# Side-chain edits in a nanobody against a Strongyloidea PID domain

This site on a PID domain-containing protein from Strongyloidea posed a mixed chemical problem. Its strands, helices and loops placed hydrophobic side chains beside charges and exposed backbone groups. A binder had to cover the nonpolar surface while compensating polar groups for the water they lost.

Target sequence: MDFTFSTCYLGDTKVRFFERFDSHNNVTHESYRSNEENVVDQIENAQIDGILPVEANELQKVNVRVSKHGVWISRNVDSTTVDRIPLVNIVFSLAYDDGFNKYNVAMVVKARQYEPEYKCHVFQCNSLREADEFLRKIDHLFDSVVDTIERREAEECEWVDV

Starting nanobody (VHH): QWQLVESGGGLVQAGGSLRLSCTASGFTVSRAIMGWYRQTAGNEREWVAWIFNVLHTEYADSVKGRFTISRDNAKNTVYLQMNSLKPEDTAVYYCAAFPRRGIGSSGEIYWGQGTPVTVSS

Backbone model:
């Protein structure tokens, strides 16, 4: 089933959630930080650097359609497409409190299988309920699609052995 | 209460294979990012692999092509299949769970007790 949310879109930024190098170009084991913490840190650094806004303005309102095909982001004002993300490209999503009474949802995607970089789309919700609903819909649809893929592959293997 | 229990470690000859298991209780593995780490004496834990979902996994360069992370949601278990083992793979292997960050979550990492793996030459 398709679900449509009205929310605000801060934009996207590149993210990495591999190990970081320290000032001596050594691998540091900040790998004990969660991948989610690393993504939030990178979003906040992008906001400090002026790459992403901290707060959406009224012109950044979007409609987000979530379906078995993925996530379609369109501008509320004129319905132009901001992005369309295939469901299979979504790696994970998270929600966090920005400390300024906004609740952000970050959706990490991989654009191509062979690309080493990830991209994070950042949405800004006005309530905890909106952020949780957004997360639940993405997770539910992704799990349903993944379960279908796994079932089909298992059935194909059984045919090969017969 | 969240708990992770690793098993499957042991002694193996170089070139051999082992499969490690990590069974979770108190949460569903499909709702977390799951990982394997390893540690040798006197060193920090080293990242080995992550599974974000069945379509997205990542590996340390030192294990790419030899190790495979997977999960079985029905058994609430994550696996690390280790092939073509080298003496350098000798370590205590730890399962890690990274809870998805929801509002009010601390983002703490949950660790298993570890399972020792020894690869003899």
């Amino acid at each position: 089933m398709d679900f449509t949310f009205s929310t605000c879109y801060l934009g996207d930024t590149k993210v990495r959630f591999f190990e970081r190098f320290d000032s001596h170009n050594n691998v540091t084991h900040e790998s004990y930080r969660s991948n989610e913490e690393n993504v939030v840190d990178q979003i906040e650094n992008a906001q400090i650097d002026g790459i992403l806004p901290v707060e959406a303005n009224e012109l950044q309102k979007v409609n987000v359609r979530v379906s078995k095909h993925g996530v379609w982001i369109s501008r509320n004002v004129d319905s132009t497409t901001v992005d369309r993300i295939p469901l299979v490209n979504i790696v994970f999503s998270l929600a966090y409190d920005d400390g300024f009474n906004k609740y952000n949802v970050a959706m990490v995607v991989k654009a191509r299988q062979y690309e080493p970089e990830y991209k994070c789309h950042v949405f800004q919700c006005n309530s905890l309920r909106e952020a949780d609903e957004f997360l639940r819909k993405i997770d539910h649809l992704f799990d349903s699609v993944v379960d279908t893929i796994e079932r089909r592959e298992a059935e194909e293997c059984e045919w090969v052995d017969v | 209460q969240w708990q992770l229990v690793e098993s499957g470690g042991g002694l193996v000859q170089a070139g051999g294979s082992l499969r490690l298991s990590c069974t979770a209780s108190g949460f569903t593995v499909s709702r977390a990012i799951m990982g394997w780490y390893r540690q040798t004496a006197g060193n920090e834990r080293e990242w080995v692999a992550w599974i974000f979902n069945v379509l997205h996994t990542e590996y340390a360069d030192s294990v790419k092509g030899r190790f495979t992370i997977s999960r079985d949601n029905a058994k609430n278990t994550v696996y690390l299949q280790m092939n073509s083992l080298k003496p350098e793979d000798t370590a205590v292997y730890y399962c890690a769970a990274f809870p998805r960050r929801g509002i009010g979550s601390s983002g703490e990492i949950y660790w298993g007790q570890g399972t020792p793996v020894t690869v003899s030459s």

All structures and binding changes described here were computational predictions, not experimental observations. Numbering runs sequentially along each chain, without an antibody scheme. Each variant was made from and compared with the reference, meaning the best design up to that point.

## N53Y

Variant N53Y had far lower predicted affinity than the reference. In CDR2, binder Asn53 had hydrogen-bonded to the backbone of target Val91 and rested against target Phe142. The tyrosine variant could not be placed reliably, so its contacts were unknown. The large phenol may have been hard to accommodate so close to the strand.

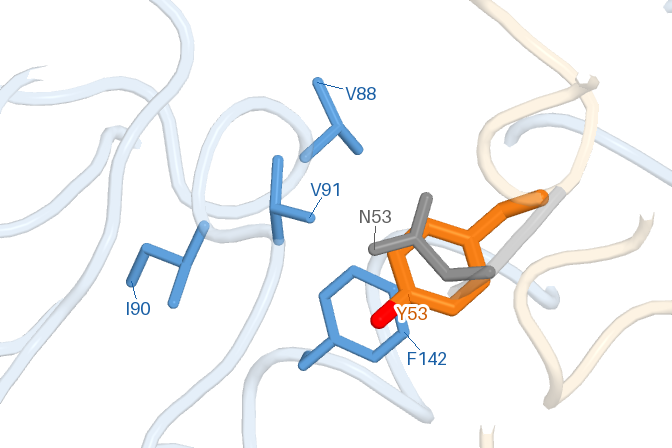
N53Y is shown with the old side chain in gray, the new one in orange, and target Val88, Ile90, Val91 and Phe142 in blue. The close-ups each come from a single predicted structure, whose polar contacts are dashed; the description keeps to bonds found in a majority of the models.

## H56Q

The binder carrying H56Q underperformed the reference in modelled binding. Its CDR2 histidine had hydrogen-bonded to the backbone of target Val88 and lain against Asn89 and Val91. Glutamine kept the bond but lost the packing, and the pose shifted, exchanging several contacts elsewhere. The flat imidazole ring apparently supplied a fit that hydrogen bonding alone did not replace.

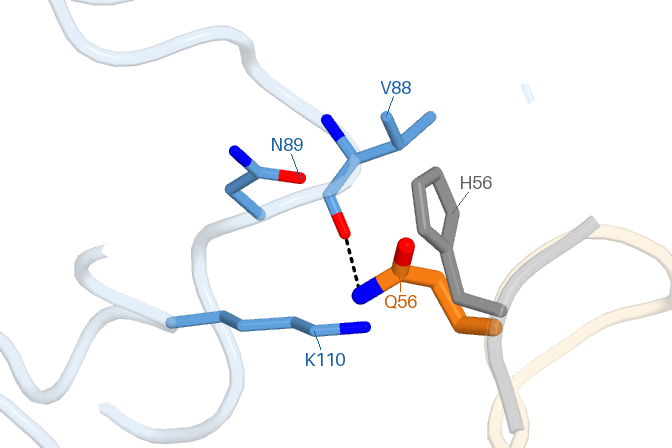
H56Q is shown near target Val88, Asn89 and Lys110, with the old binder laid onto the new pose.

## W50L/F98R

The model suggested that W50L/F98R left affinity far lower than before. Binder Trp50 in CDR2 had contacted target Phe17 and Asn35, while Phe98 in CDR3 had met target Ser34. No dependable pose emerged. Lost aromatic surface or the new positive charge could have been responsible, but the two edits could not be separated.

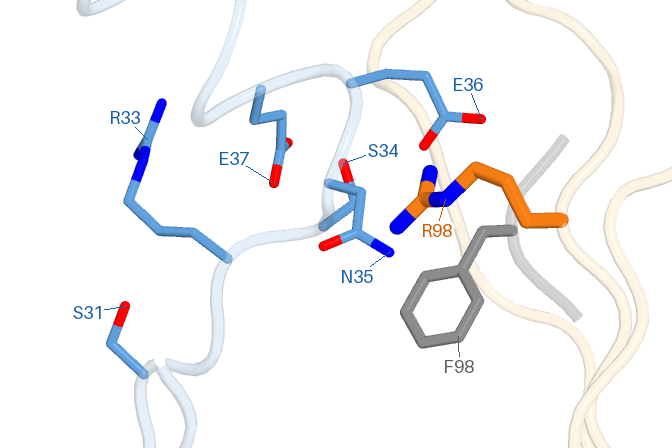
F98R is shown with the target stretch from Arg33 to Glu37, along with Ser31.

## P99S

Predicted affinity was severely compromised by P99S. Binder Pro99, in CDR3, had only grazed target Glu36, and the serine variant had no trustworthy placement. So slight a contact did not explain the loss.

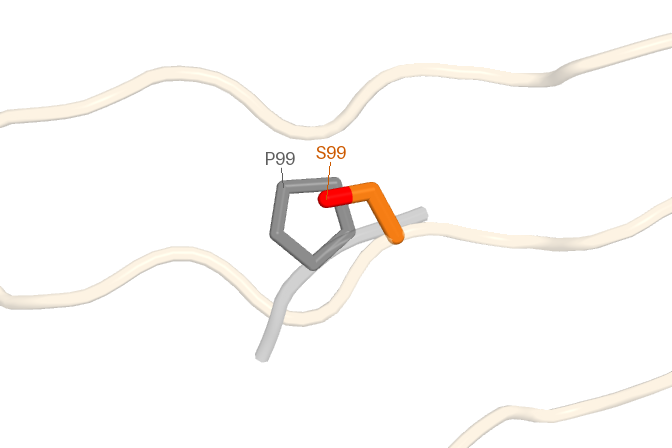
P99S is shown with no target residue close enough to be drawn.

## N53S

For N53S, the computed result was a large loss of binding relative to the reference. The complex could not be modelled with confidence. Serine is polar like asparagine but shorter, and it may have been unable to reproduce the contacts with the target's Val91 backbone and Phe142 ring.

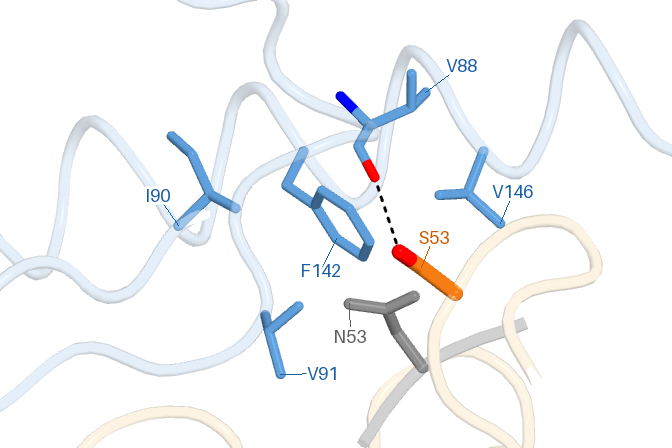
N53S is shown among target Val88, Ile90, Val91, Phe142 and Val146.

## F98E

Variant F98E had higher predicted affinity than the reference. Where phenylalanine had simply leaned on target Ser34, glutamate contacted both Ser34 and Asn35 and hydrogen-bonded to the backbone and side chain of Asn35. A carboxylate, which accepts hydrogen bonds readily, probably suited this polar patch better than a ring did.

Elsewhere, binder Arg31 gained a salt bridge to target Asp143 and the backbone of binder Gly107 bonded to target Ser34, while binder Val54 lost touch with target Glu150. F98E was carried forward.

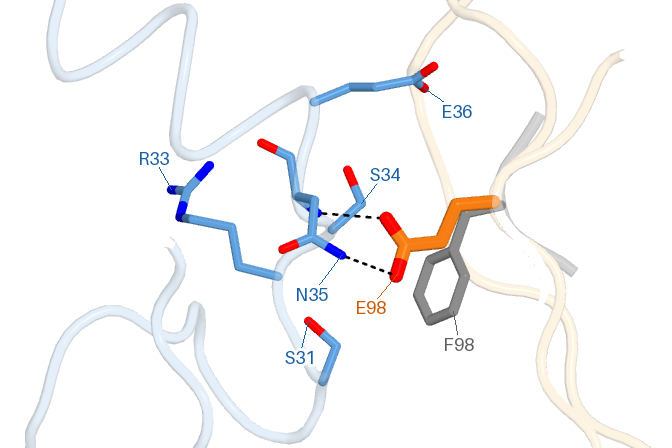
F98E is shown beside target Ser31, Arg33, Ser34, Asn35 and Glu36.

## E98L

With E98L, the binder fell far short of the new reference in predicted binding and had no reliable pose. A leucine side chain cannot make the hydrogen bonds that glutamate had made to target Asn35, which supported the inference that this patch favored an acceptor.

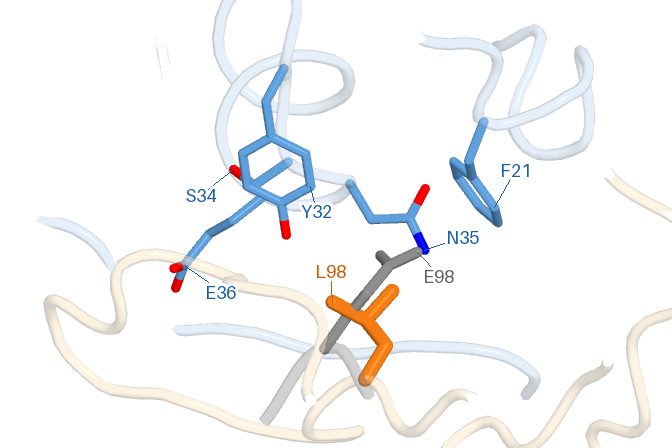
E98L is shown with target Phe21, Tyr32, Ser34, Asn35 and Glu36.

## N53P

The model left affinity about where it was after N53P. In the reference, binder Asn53 bonded to the backbones of target Ile90 and Val91. Proline gave up those bonds, kept contact with target Phe142 and added Phe92, while binder His56 gained a hydrogen bond to target Tyr118. The new contacts may have offset the lost ones, so the amide was not indispensable here. The reference kept Asn53.

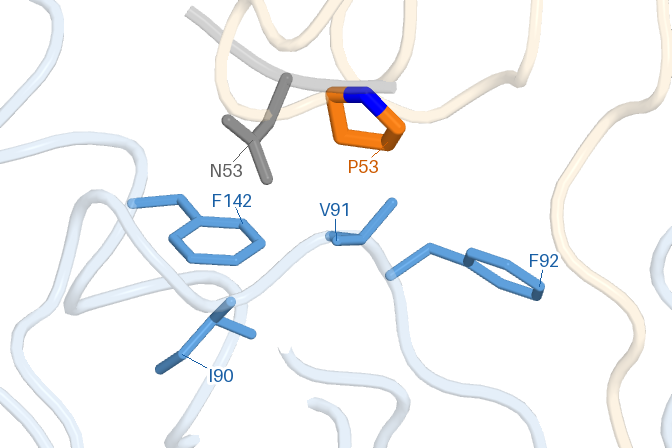
N53P is shown against target Ile90, Val91, Phe92 and Phe142.

## G102K

Predicted affinity was essentially unaltered by G102K. Binder Gly102, in CDR3, had brushed target Ala95, and lysine found no steady partner, so its charge seemed to add little. A new hydrogen bond between binder Asn73 and target Glu150 brought no net benefit, and the edit was not retained.

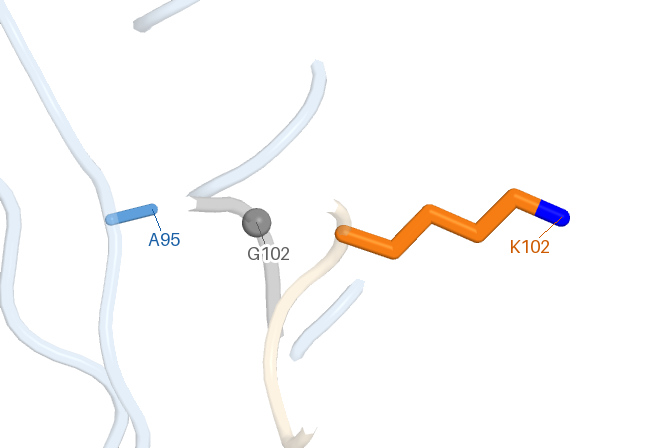
G102K is shown near target Ala95.

## R100K

For R100K, computed binding was roughly at parity with the reference. Binder Arg100, in CDR3, had formed a salt bridge with target Asp139 and a hydrogen bond to the backbone of Ser93. Lysine preserved only the salt bridge, suggesting that charge mattered more than the additional bond. Arginine stayed in the reference.

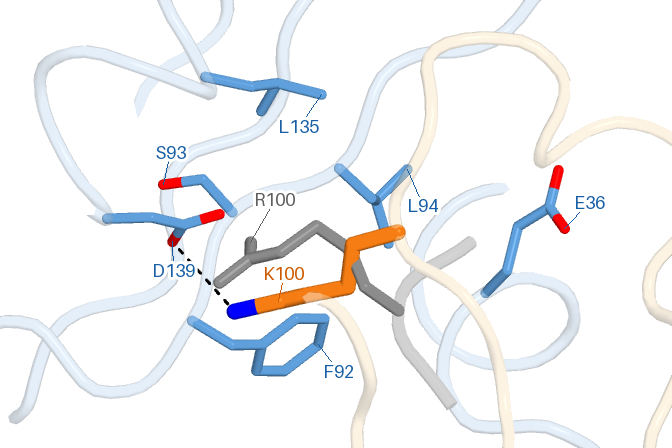
R100K is shown with target Glu36, Phe92, Ser93, Leu94, Leu135 and Asp139.

## H56R

Variant H56R had much lower predicted affinity than the reference. Binder His56 had nestled against target Val91 and Lys110, whereas arginine only skimmed Ile90 and Val91. Binder Asn53 also lost its bonds to the target backbone, and binder Phe52 lost target Phe17. As with glutamine, a flexible chain seemed a poor substitute for the ring, and positive charge near target Lys110 may have added to the cost.

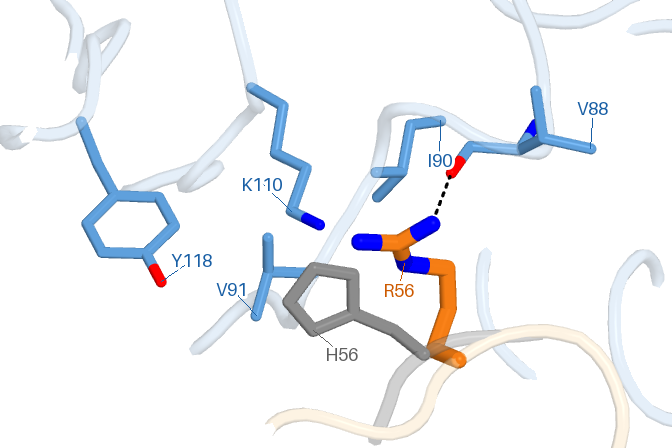
H56R is shown among target Val88, Ile90, Val91, Lys110 and Tyr118.

## L55F/G102L

The binder carrying L55F/G102L outperformed the reference in modelled binding. In CDR2, Leu55 had reached only target Val88, but phenylalanine spanned a hydrophobic patch formed by the target's helical residues Leu87, Val88, Phe142 and Val145. Binder Leu102 made only glancing contact with target Ala95 and Leu135. The contacts pointed to nonpolar burial by the ring, although neither edit was tested alone. Both were carried forward.

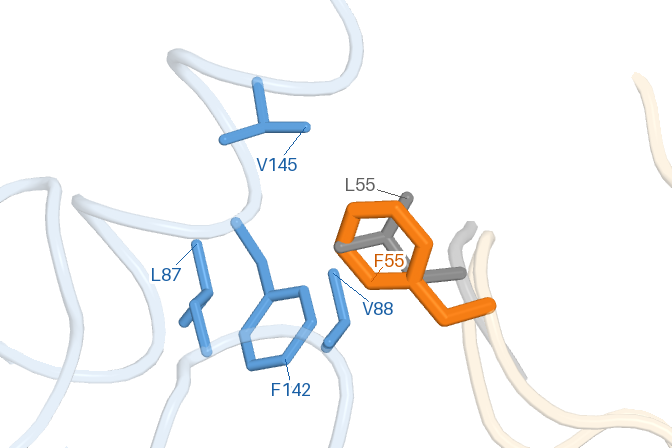
L55F is shown with target Leu87, Val88, Phe142 and Val145.

## W50Y/F52L

According to the model, W50Y/F52L left affinity about unchanged. Binder Tyr50 kept the tryptophan's contacts with target Phe18 and Asn35 and added a hydrogen bond to Asn35. Also in CDR2, Leu52 kept target Phe92, lost Val91 and gained Phe18. Both positions lost target Phe17. Gains elsewhere, including a salt bridge from binder Arg101 to target Asp132, may have helped to balance this. Neither edit was kept.

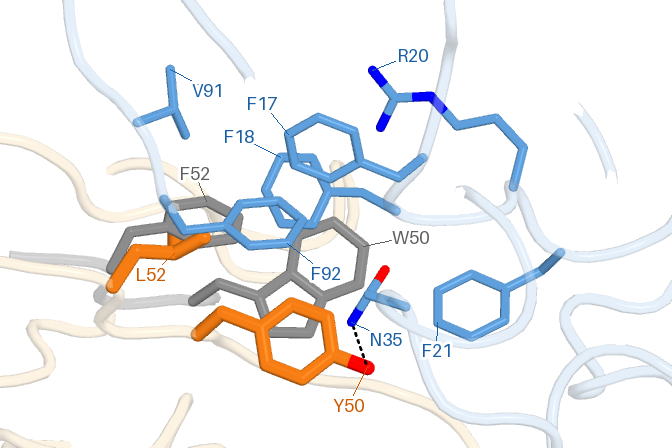
W50Y/F52L is shown with target residues including Phe17, Phe18, Asn35, Val91 and Phe92.

## F55M

Expected affinity was heavily compromised by F55M. Methionine still touched target Leu87, Val88 and Phe142 but missed Val145. Binder Trp50 also lost target Phe17, and binder Gly107 lost its bond to target Ser34. Taken with the narrow reach of leucine, this suggested that the patch favored a broad, rigid ring over hydrophobicity alone.

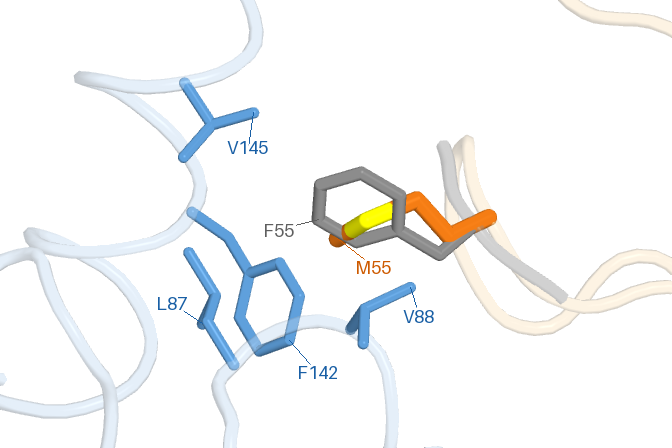
F55M is shown beside target Leu87, Val88, Phe142 and Val145.

## N53F/I109S

For N53F/I109S, the prediction was a loss of binding relative to the reference. Binder Phe53 met target Phe92 and made a backbone-to-backbone bond with Val91, but lacked asparagine's bond to Ile90. Binder positions 53 and 55 both lost target Phe142. In CDR3, Ser109 retained isoleucine's contact with target Tyr32 but not with Ser34. Either the rearranged CDR2 or the smaller CDR3 side chain could have caused the loss.

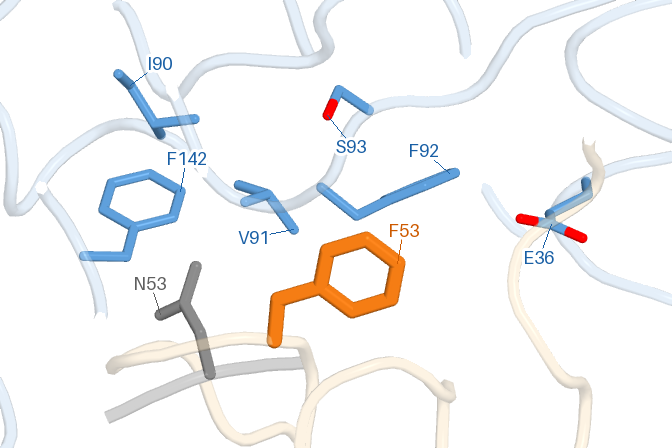
N53F is shown with target Glu36, Ile90, Val91, Phe92, Ser93 and Phe142.

## P99S on the F98E/L55F/G102L background

Variant P99S had higher predicted affinity than this reference and was kept. Serine, like proline, only grazed target Glu36, but its neighbours' contacts changed. The backbone of binder Arg100 gained hydrogen bonds to target Glu36 and Ala95, and binder Arg101 formed a salt bridge with target Asp132. Binder His56 and Ile103 lost contact with target Asn89 and Ala95, respectively.

The same edit had been strongly unfavorable in the starting design. Releasing proline's backbone constraint may have helped only once other residues held CDR3 in place.

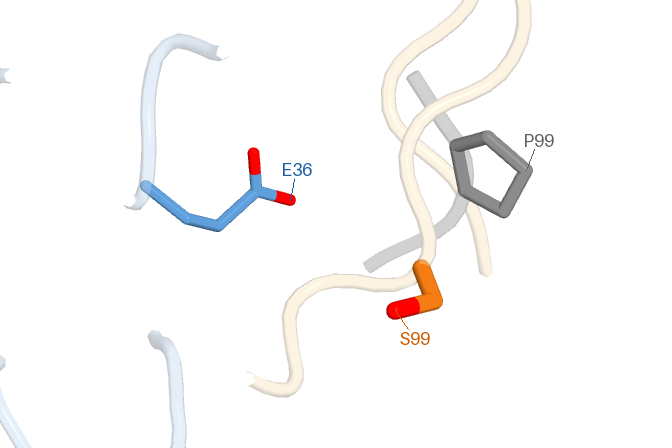
P99S is shown near target Glu36.

## The L55F/F98E/P99S/G102L design

The best design overall combined L55F/F98E/P99S/G102L. It ranked far above the start in predicted binding, and its interface was modelled with confidence.

Final sequence: QWQLVESGGGLVQAGGSLRLSCTASGFTVSRAIMGWYRQTAGNEREWVAWIFNVFHTEYADSVKGRFTISRDNAKNTVYLQMNSLKPEDTAVYYCAAESRRLIGSSGEIYWGQGTPVTVSS

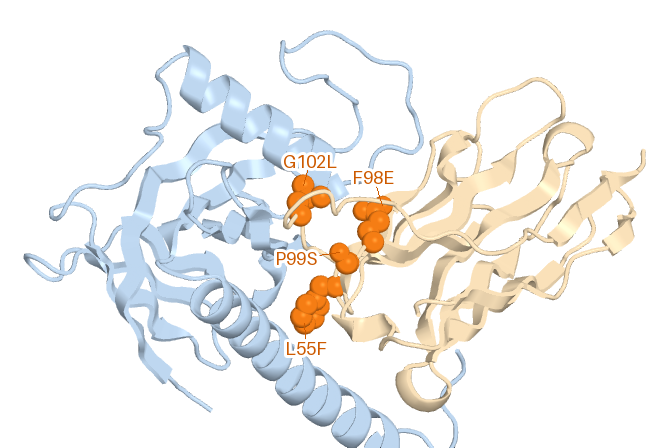
The whole final complex is shown with the target in pale blue, the binder in pale orange and the side chains that differ from the start as orange spheres.

## What this target wanted from a binder

In CDR2, the predictions favored an aromatic ring at position 55 against target Leu87, Val88, Phe142 and Val145, and histidine at 56 beside target Val91. Position 53 suited asparagine bonded to the target backbone, with proline a comparable alternative. Positions 50 and 52 covered the target's aromatic surface about equally well as Trp/Phe or Tyr/Leu.

In CDR3, they favored a hydrogen-bond acceptor, glutamate, at 98 facing target Asn35, and a positive charge at 100 facing target Asp139. Serine at 99 was favored only with the other retained edits present. In that setting, binder Leu102 lay against target Val40 and Tyr96 and paired its backbone with those of Ala95 and Asp97.

The predictions argued against tyrosine or serine at binder position 53, at least in the starting background, and against methionine at 55, glutamine or arginine at 56, and leucine or phenylalanine at 98. They also disfavored the pairs W50L/F98R and N53F/I109S.